The target is the death-on-curing protein from Bacillales.

Target sequence: MNYISEQDIVRINAYVIEKYSPGEQKGINSYKELDSARNRPKQSLFGKDAYPTLFTKCATLCHSLIKNHPFYNANKRTALWSLIYMLRINGYKLTASEETVEEMILFIAQRDDKTINLQEHIQFISEWIERHTEKQIRS

Starting nanobody, numbered sequentially along the chain: QVQLAESGGGLVQPGGSLRLSCSASGGSFELYNMGWYRQAPGKQRELVASINYVGSGGTNYADSVKGRFTISRDNVEKRVYLEMNNLKPEDTAVYYCNAGKYSKEYWGQGTQVTVSS

Predicted structure:
């Protein structure tokens, strides 16, 4: 299991701002929230991996980056590209169309976590990722 | 942006059964909460049944239809169904499919259900 680093996420934030919203302020607004989001896929509960599959790890990373808002700007795009990168370093490619992915990101961002069963929500996101992902044999 | 089309309405005798279908196009169907509403002449539109994006664990029914109607969804075919059993004259209405998330709703044009002897 290969994990995205904090440095990778910060580079992604800078990249997506330069590409899609030049002029917006780059960088970390809350180091605590970024550290929390980056480490959430590695959490254990009662001696067991809390997020045992690649897809549940990616789901919680993406969800945490969107909801924690660790950057000044481009948190949604940073979450998306971080998801793509984490899949890629584990040999997987996200195959959903840009429109379909944007709908999922907005779906995550717009739901109030307090009004939903969060564990079911993360599982749903994980299954969505798996359905829209294929294993790469020749990267 | 989701486009919804209802079908399966018609005339049926009391005690009969009918199955409504709602097809969805555009957008990611699996992400929406889905519902059936109805409006009888001279009455306000009312919720009949709803099903959230998780599916069968997230269903809700109006008291007047509980035990008689069943909502379900098929995310592969992008359809929502309403199985209506033991129909009564008071079930007569135009039935509307609804797709919603957070702050946005989409409506179909409706299908007439008439329960009459």
């Amino acid at each position: 299991m290969n994990y995205i680093s904090e440095q990778d996420i910060v580079r992604i934030n800078a990249y997506v701002i330069e590409k899609y919203s030049p002029g917006e302020q780059k960088g970390i607004n809350s180091y605590k929230e970024l550290d929390s989001a980056r480490n959430r896929p590695k959490q254990s509960l009662f001696g067991k991996d809390a997020y045992p599959t690649l897809f549940t790890k990616c789901a919680t990373l993406c969800h945490s980056l969107i909801k924690n808002h660790p950057f000044y700007n481009a948190n949604k795009r940073t979450a998306l590209w971080s998801l793509i990168y984490m899949l890629r370093i584990n040999g997987y490619k996200l195959t959903a169309s840009e429109e379909t992915v944007e709908e999922m990101i907005l779906f995550i961002a717009q739901r109030d976590d307090k009004t939903i069963n969060l564990q079911e929500h993360i599982q749903f996101i994980s299954e969505w990722i798996e359905r829209h992902t294929e294993k790469q044999i020749r990267s | 942006q989701v486009q919804l089309a209802e079908s399966g309405g018609g005339l049926v005798q009391p005690g009969g059964s009918l199955r409504l279908s709602c097809s969805a196009s555009g957008g990611s169907f699996e992400l929406y909460n889905m519902g059936w509403y109805r409006q009888a002449p001279g009455k306000q539109r009312e919720l009949v049944a709803s099903i959230n994006y998780v599916g069968s664990g997230g269903t809700n029914y109006a008291d007047s239809v509980k035990g008689r109607f069943t909502i379900s969804r098929d995310n592969v075919e992008k359809r929502v169904y309403l199985e209506m059993n033991n129909l009564k004259p008071e079930d007569t209405a135009v039935y509307y499919c609804n797709a919603g998330k957070y702050s946005k709703e989409y409506w179909g044009q409706g299908t007439q259900v008439t329960v009459s002897s």

All structures and binding outcomes here are predictions drawn from a model of the interface, and none has been measured.

What does L31->Q do to the starting nanobody?

Prediction: The mutant is less likely to bind, by the model. A hydrophobic side chain in CDR1 becomes a polar amide. Neither version has a reliable placement on the target, so contacts cannot explain the drop. The starting design remains the parent, the best design so far, on which the next round builds.

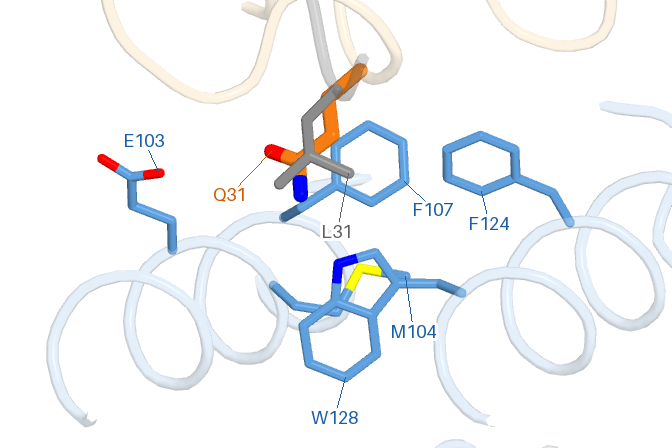
L31->Q near target E103, M104, F107 and F124, with the old side chain in gray, the new one in orange and target residues in blue. Throughout, dashed lines are the polar contacts of just the one model drawn; the text counts only contacts that most of the models share.

How does the nanobody fare with L31->V/Y53->R?

Prediction: The pair is expected to reduce affinity. It shortens the CDR1 leucine and trades a CDR2 aromatic ring for a positive charge. The binding mode is still uncertain, and neither mutation can be blamed individually. The parent stays.

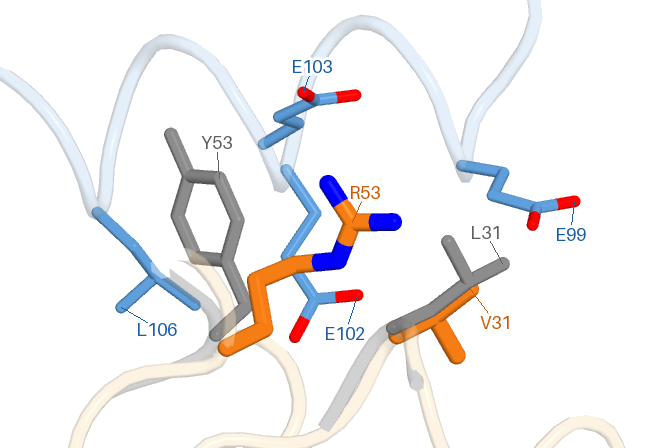
L31->V/Y53->R, with the old binder laid onto the new pose, near target E99, E102, E103 and L106.

What happens with S28->P/N33->W?

Prediction: Predicted binding is reduced. Proline restricts the CDR1 backbone and tryptophan adds considerable bulk to the same loop, but with no dependable model of the complex, the cause is unclear. Both are discarded.

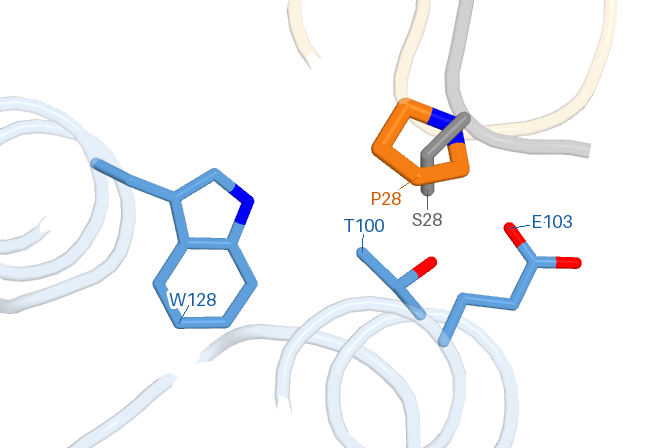
S28->P near target T100, E103 and W128.

What is the effect of Y53->Q?

Prediction: This mutation is predicted to weaken binding. Glutamine can still form hydrogen bonds from this CDR2 position but lacks the flat aromatic face of tyrosine. That face may matter, though there are no trustworthy contacts to check. Y53 is retained.

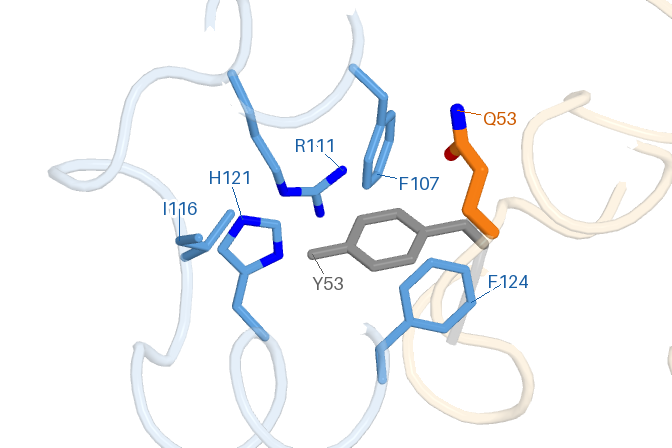
Y53->Q among target F107, R111, I116, H121 and F124.

And Y53->F?

Prediction: By the model, this variant is less likely to bind. The ring is preserved and only the hydroxyl is removed. Together with the previous round, this suggests that the position benefits from both features, although the placement remains unresolved. The parent is unchanged.

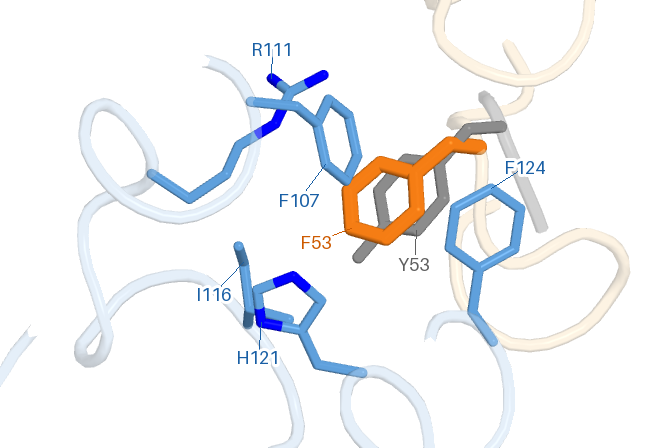
Y53->F with target F107, R111, I116, H121 and F124 around it.

Where does V54->L/Y102->G lead?

Prediction: The pair is predicted to stabilize the complex. The nanobody now settles into a well-defined position. In CDR2, L54 rests against target E120 and F124, plausibly because leucine reaches farther than valine. G102 in CDR3 makes no lasting contact, though removing a large ring could relieve crowding or let the loop bend differently. The two effects cannot be separated, and both mutations enter the new parent.

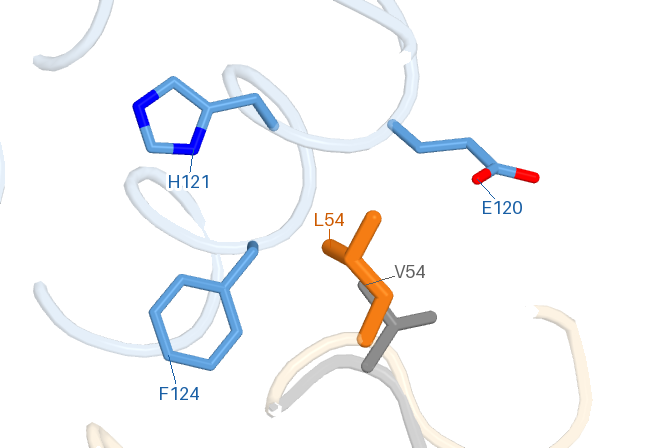
V54->L beside target E120, H121 and F124.

What follows from E30->L?

Prediction: Predicted binding is sharply reduced. In the parent, E30 of CDR1 lies against target W128 and hydrogen-bonds to it. With leucine, the model can no longer place the nanobody reliably. Leucine could cover an aromatic surface but cannot accept a hydrogen bond, so the carboxylate appears important. E30 stays.

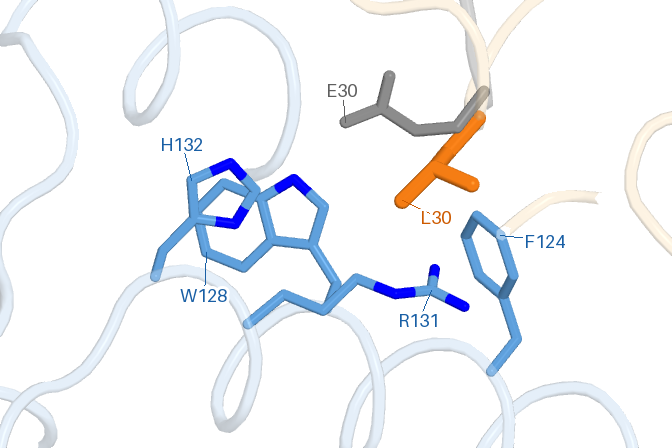
E30->L near target F124, W128, R131 and H132.

How does S28->Q/Y53->K compare with the parent?

Prediction: It is far less likely to bind, by the model. The parent's S28 hydrogen-bonds to target E103, while its Y53 packs against target F107, H121 and F124 and hydrogen-bonds to H121. The mutant has no well-defined binding mode. Lysine seems a poor substitute for a ring among aromatic neighbors, but the longer side chain at 28 may share the blame. Neither is kept.

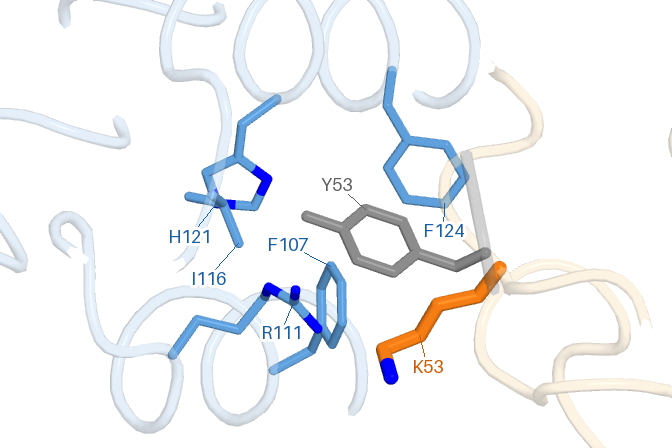
Y53->K amid target F107, R111, I116, H121 and F124.

What comes of G27->S/S28->T/L31->S?

Prediction: These CDR1 mutations are expected to reduce affinity greatly. In the parent, G27 has no steady partner, S28 bonds to target E103, and L31 nestles against target E103, M104, F107 and F124. After the change, the placement becomes uncertain. A small polar serine probably covers that largely hydrophobic patch poorly, although this round does not isolate it. All three are dropped.

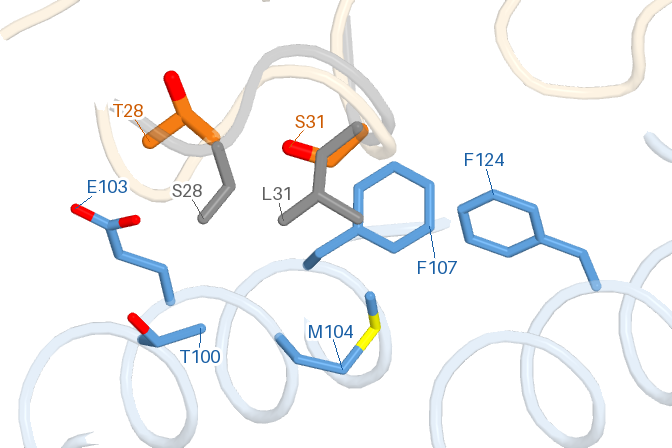
L31->S and S28->T near target T100, E103, M104, F107 and F124.

What does N33->D change?

Prediction: Predicted binding is improved. N33 in CDR1 has no consistent contact with the target, whereas D33 forms a salt bridge with target R111. The two side chains are nearly the same size, so the gain most likely comes from placing a negative charge within reach of the arginine. D33 is carried forward.

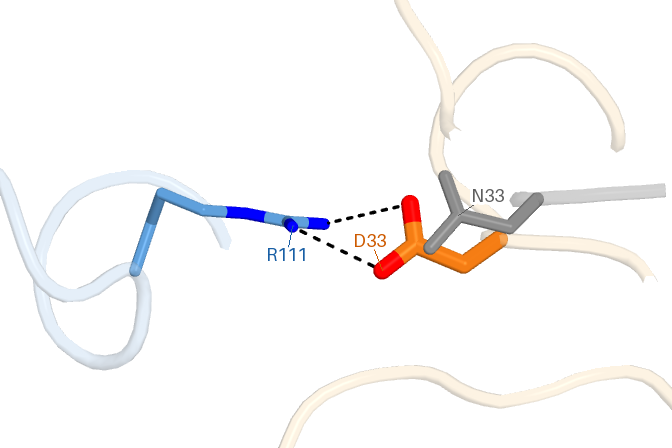
N33->D next to target R111.

What is the result of G27->L/L31->V/K101->R?

Prediction: The combination is expected to enhance affinity. In CDR3, K101 forms only a salt bridge with target E103. R101 keeps that bridge, packs against target E103 and F107, and hydrogen-bonds to target Q110, a range of contacts that suits its broad, flat guanidinium group.

In CDR1, L27 only grazes target E103, as glycine did. V31 retains target F107 and F124 but gives up the leucine's contacts with E103 and M104. The binder's Y32 gains packing and a hydrogen bond with target E103, while its S28 trades a hydrogen bond for packing there. This round alone cannot divide the credit, and all three mutations join the parent.

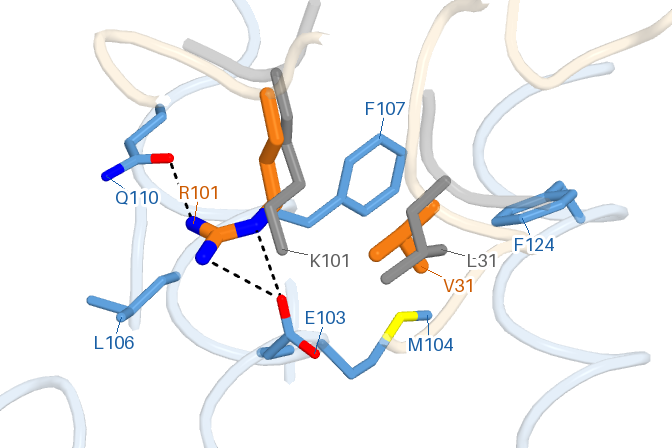
L31->V and K101->R with target E103, M104, L106, F107, Q110 and F124.

How does the design respond to S28->A/Y32->F/D33->T?

Prediction: The complex is predicted to be strongly destabilized. The parent's S28 and Y32 both press against target E103, with hydrogen bonds from the S28 backbone and from Y32, and its D33 pairs with target R111. The mutations strip two hydroxyls and a charge from CDR1, and no reliable binding mode remains. The lost polar interactions are a likely cause, with individual shares unknown. The parent stands.

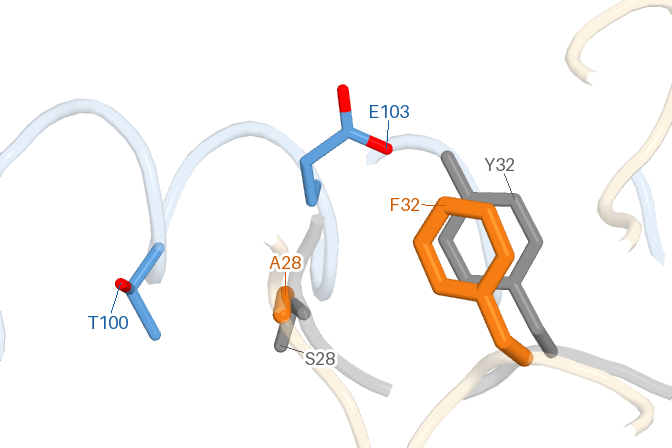
S28->A and Y32->F near target T100 and E103.

What about Y53->T?

Prediction: The model makes this mutant much less likely to bind. The parent's Y53 touches target F107, R111, H121 and F124 and hydrogen-bonds to H121. With threonine, the nanobody's position is no longer clear. A hydroxyl on so short a side chain presumably can neither reach the histidine nor replace the ring's packing. Tyrosine stays.

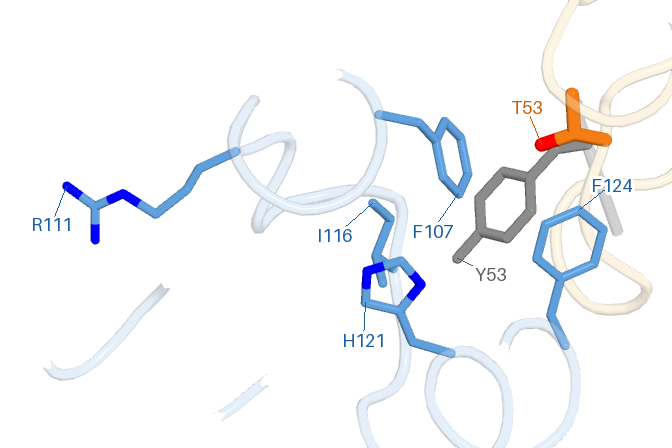
Y53->T among target F107, R111, I116, H121 and F124.

What does K104->A do?

Prediction: It is predicted to strengthen binding. Neither lysine nor alanine at this CDR3 position makes steady contact with the target. The neighboring binder residue S103, however, gains hydrogen bonds to target Q110 through both backbone and side chain. The benefit therefore looks indirect, perhaps because the loop sits differently without the long, charged lysine. A104 becomes part of the parent.

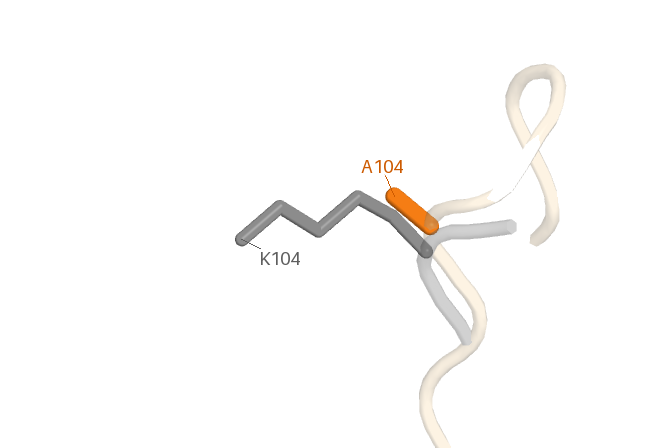
K104->A, with no target residue close enough to be drawn.

What happens with Y53->G?

Prediction: A large loss of affinity is expected. Glycine leaves no side chain to pack against target F107, R111, H121 and F124 or to bond to H121, and the model finds no dependable placement. As with the other replacements here, the result suggests a need for the whole tyrosine. The mutation is discarded.

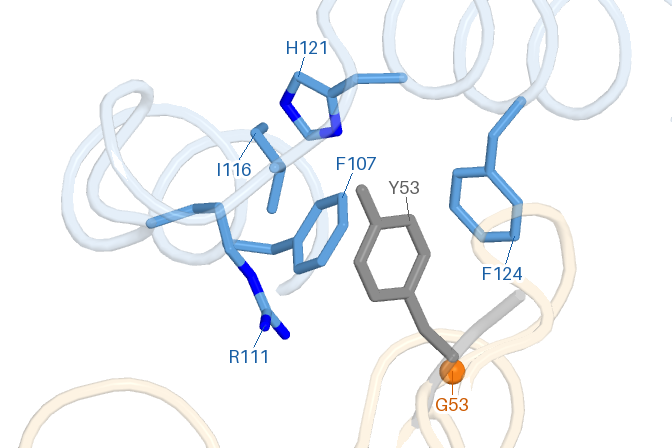
Y53->G, with the variant laid onto the earlier design's pose, near target F107, R111, I116, H121 and F124.

How does Y32->R/R101->L fare?

Prediction: Predicted binding falls steeply. R32 replaces the tyrosine's packing and hydrogen bond at target E103 with a salt bridge. L101 packs against target L106 and F107 but loses the arginine's bridge to E103 and its bond to Q110. The binder's S103 also lets go of target Q110, while S28 gains a hydrogen bond to target E103. Moving the positive charge to CDR1 apparently does not make up for the lost polar network, though neither mutation is tested alone. Both are dropped.

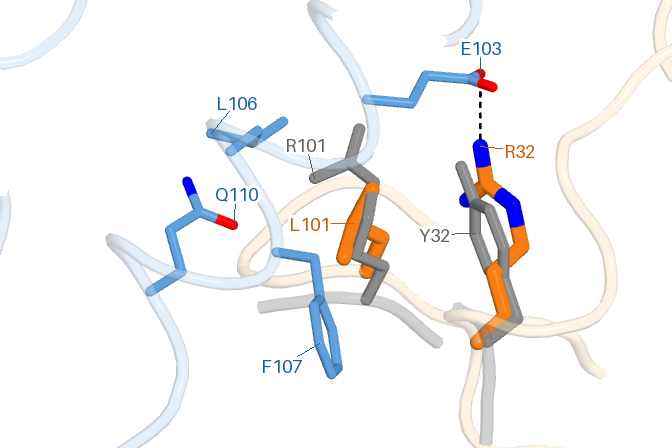
Y32->R/R101->L beside target E103, L106, F107 and Q110.

What is the effect of L27->G/V31->L?

Prediction: The pair is predicted to weaken binding. It restores two starting residues while keeping R101. Position 27 still only brushes target E103, and L31 adds target E103 and M104 to its contacts with F107 and F124. Elsewhere on the binder, E30 loses a salt bridge with target R131, Y32 loses its hydrogen bond to target E103, and S28 swaps packing on E103 for a hydrogen bond. L27 and V31 together seem to position CDR1 better, even though valine itself touches less. They stay.

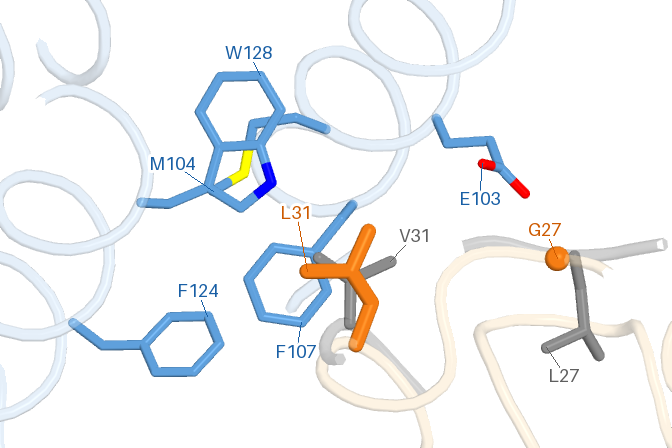
L27->G/V31->L near target E103, M104, F107, F124 and W128.

And R101->K?

Prediction: This mutation is predicted to destabilize the complex markedly. K101 still packs against target F107, but the salt bridge to target E103 and the hydrogen bond to target Q110 disappear. The binder's Y32 loses its bond to E103, and S28 loses its backbone bond and packing there, gaining a different hydrogen bond instead. The charge is the same, so arginine's shape and ability to donate several hydrogen bonds are probably what count. R101 is retained.

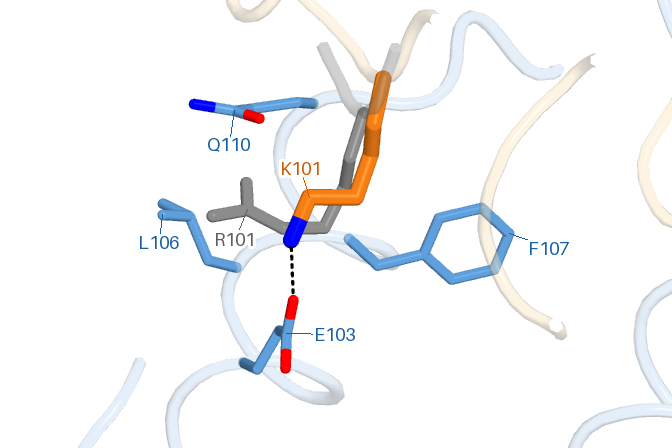
R101->K with target E103, L106, F107 and Q110.

Which design comes out best overall?

The parent established by K104->A does. It carries G27->L/L31->V/N33->D/V54->L/K101->R/Y102->G/K104->A, has a confidently modeled interface, and is far more likely to bind than the starting nanobody, by the model.

Its sequence is: QVQLAESGGGLVQPGGSLRLSCSASGLSFEVYDMGWYRQAPGKQRELVASINYLGSGGTNYADSVKGRFTISRDNVEKRVYLEMNNLKPEDTAVYYCNAGRGSAEYWGQGTQVTVSS

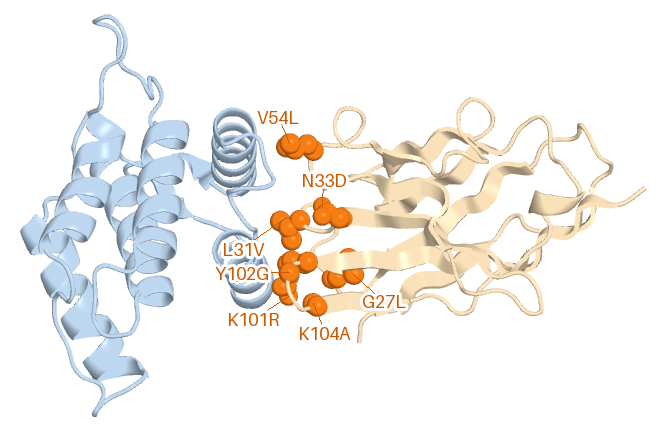
The whole final complex, with the target in pale blue, the binder in pale orange and side chains that differ from the start as orange spheres.

What does this target want from a binder?

The predictions favor hydrophobic cover for the helical surface around target F107 and F124. On the binder, that means tyrosine at 53, which also bonds to target H121, leucine at 54, and a compact valine at 31, favored in combination with L27.

Around that patch, they favor matched polar partners. Target E103 is met by the binder's S28, Y32 and R101, and target Q110 by R101 and S103. An acidic D33 on the binder pairs with target R111, and an acidic E30 with target W128 and R131. Small residues at binder positions 102 and 104 accompany better predicted binding without steadily touching the target, though only A104 is tested alone.

The changes to avoid, by the model, are replacing Y53, even with phenylalanine, exchanging R101 for lysine, and putting a hydrophobic residue in place of E30. Polar residues at 31 also fare poorly, as do the combinations that alter S28 or Y32.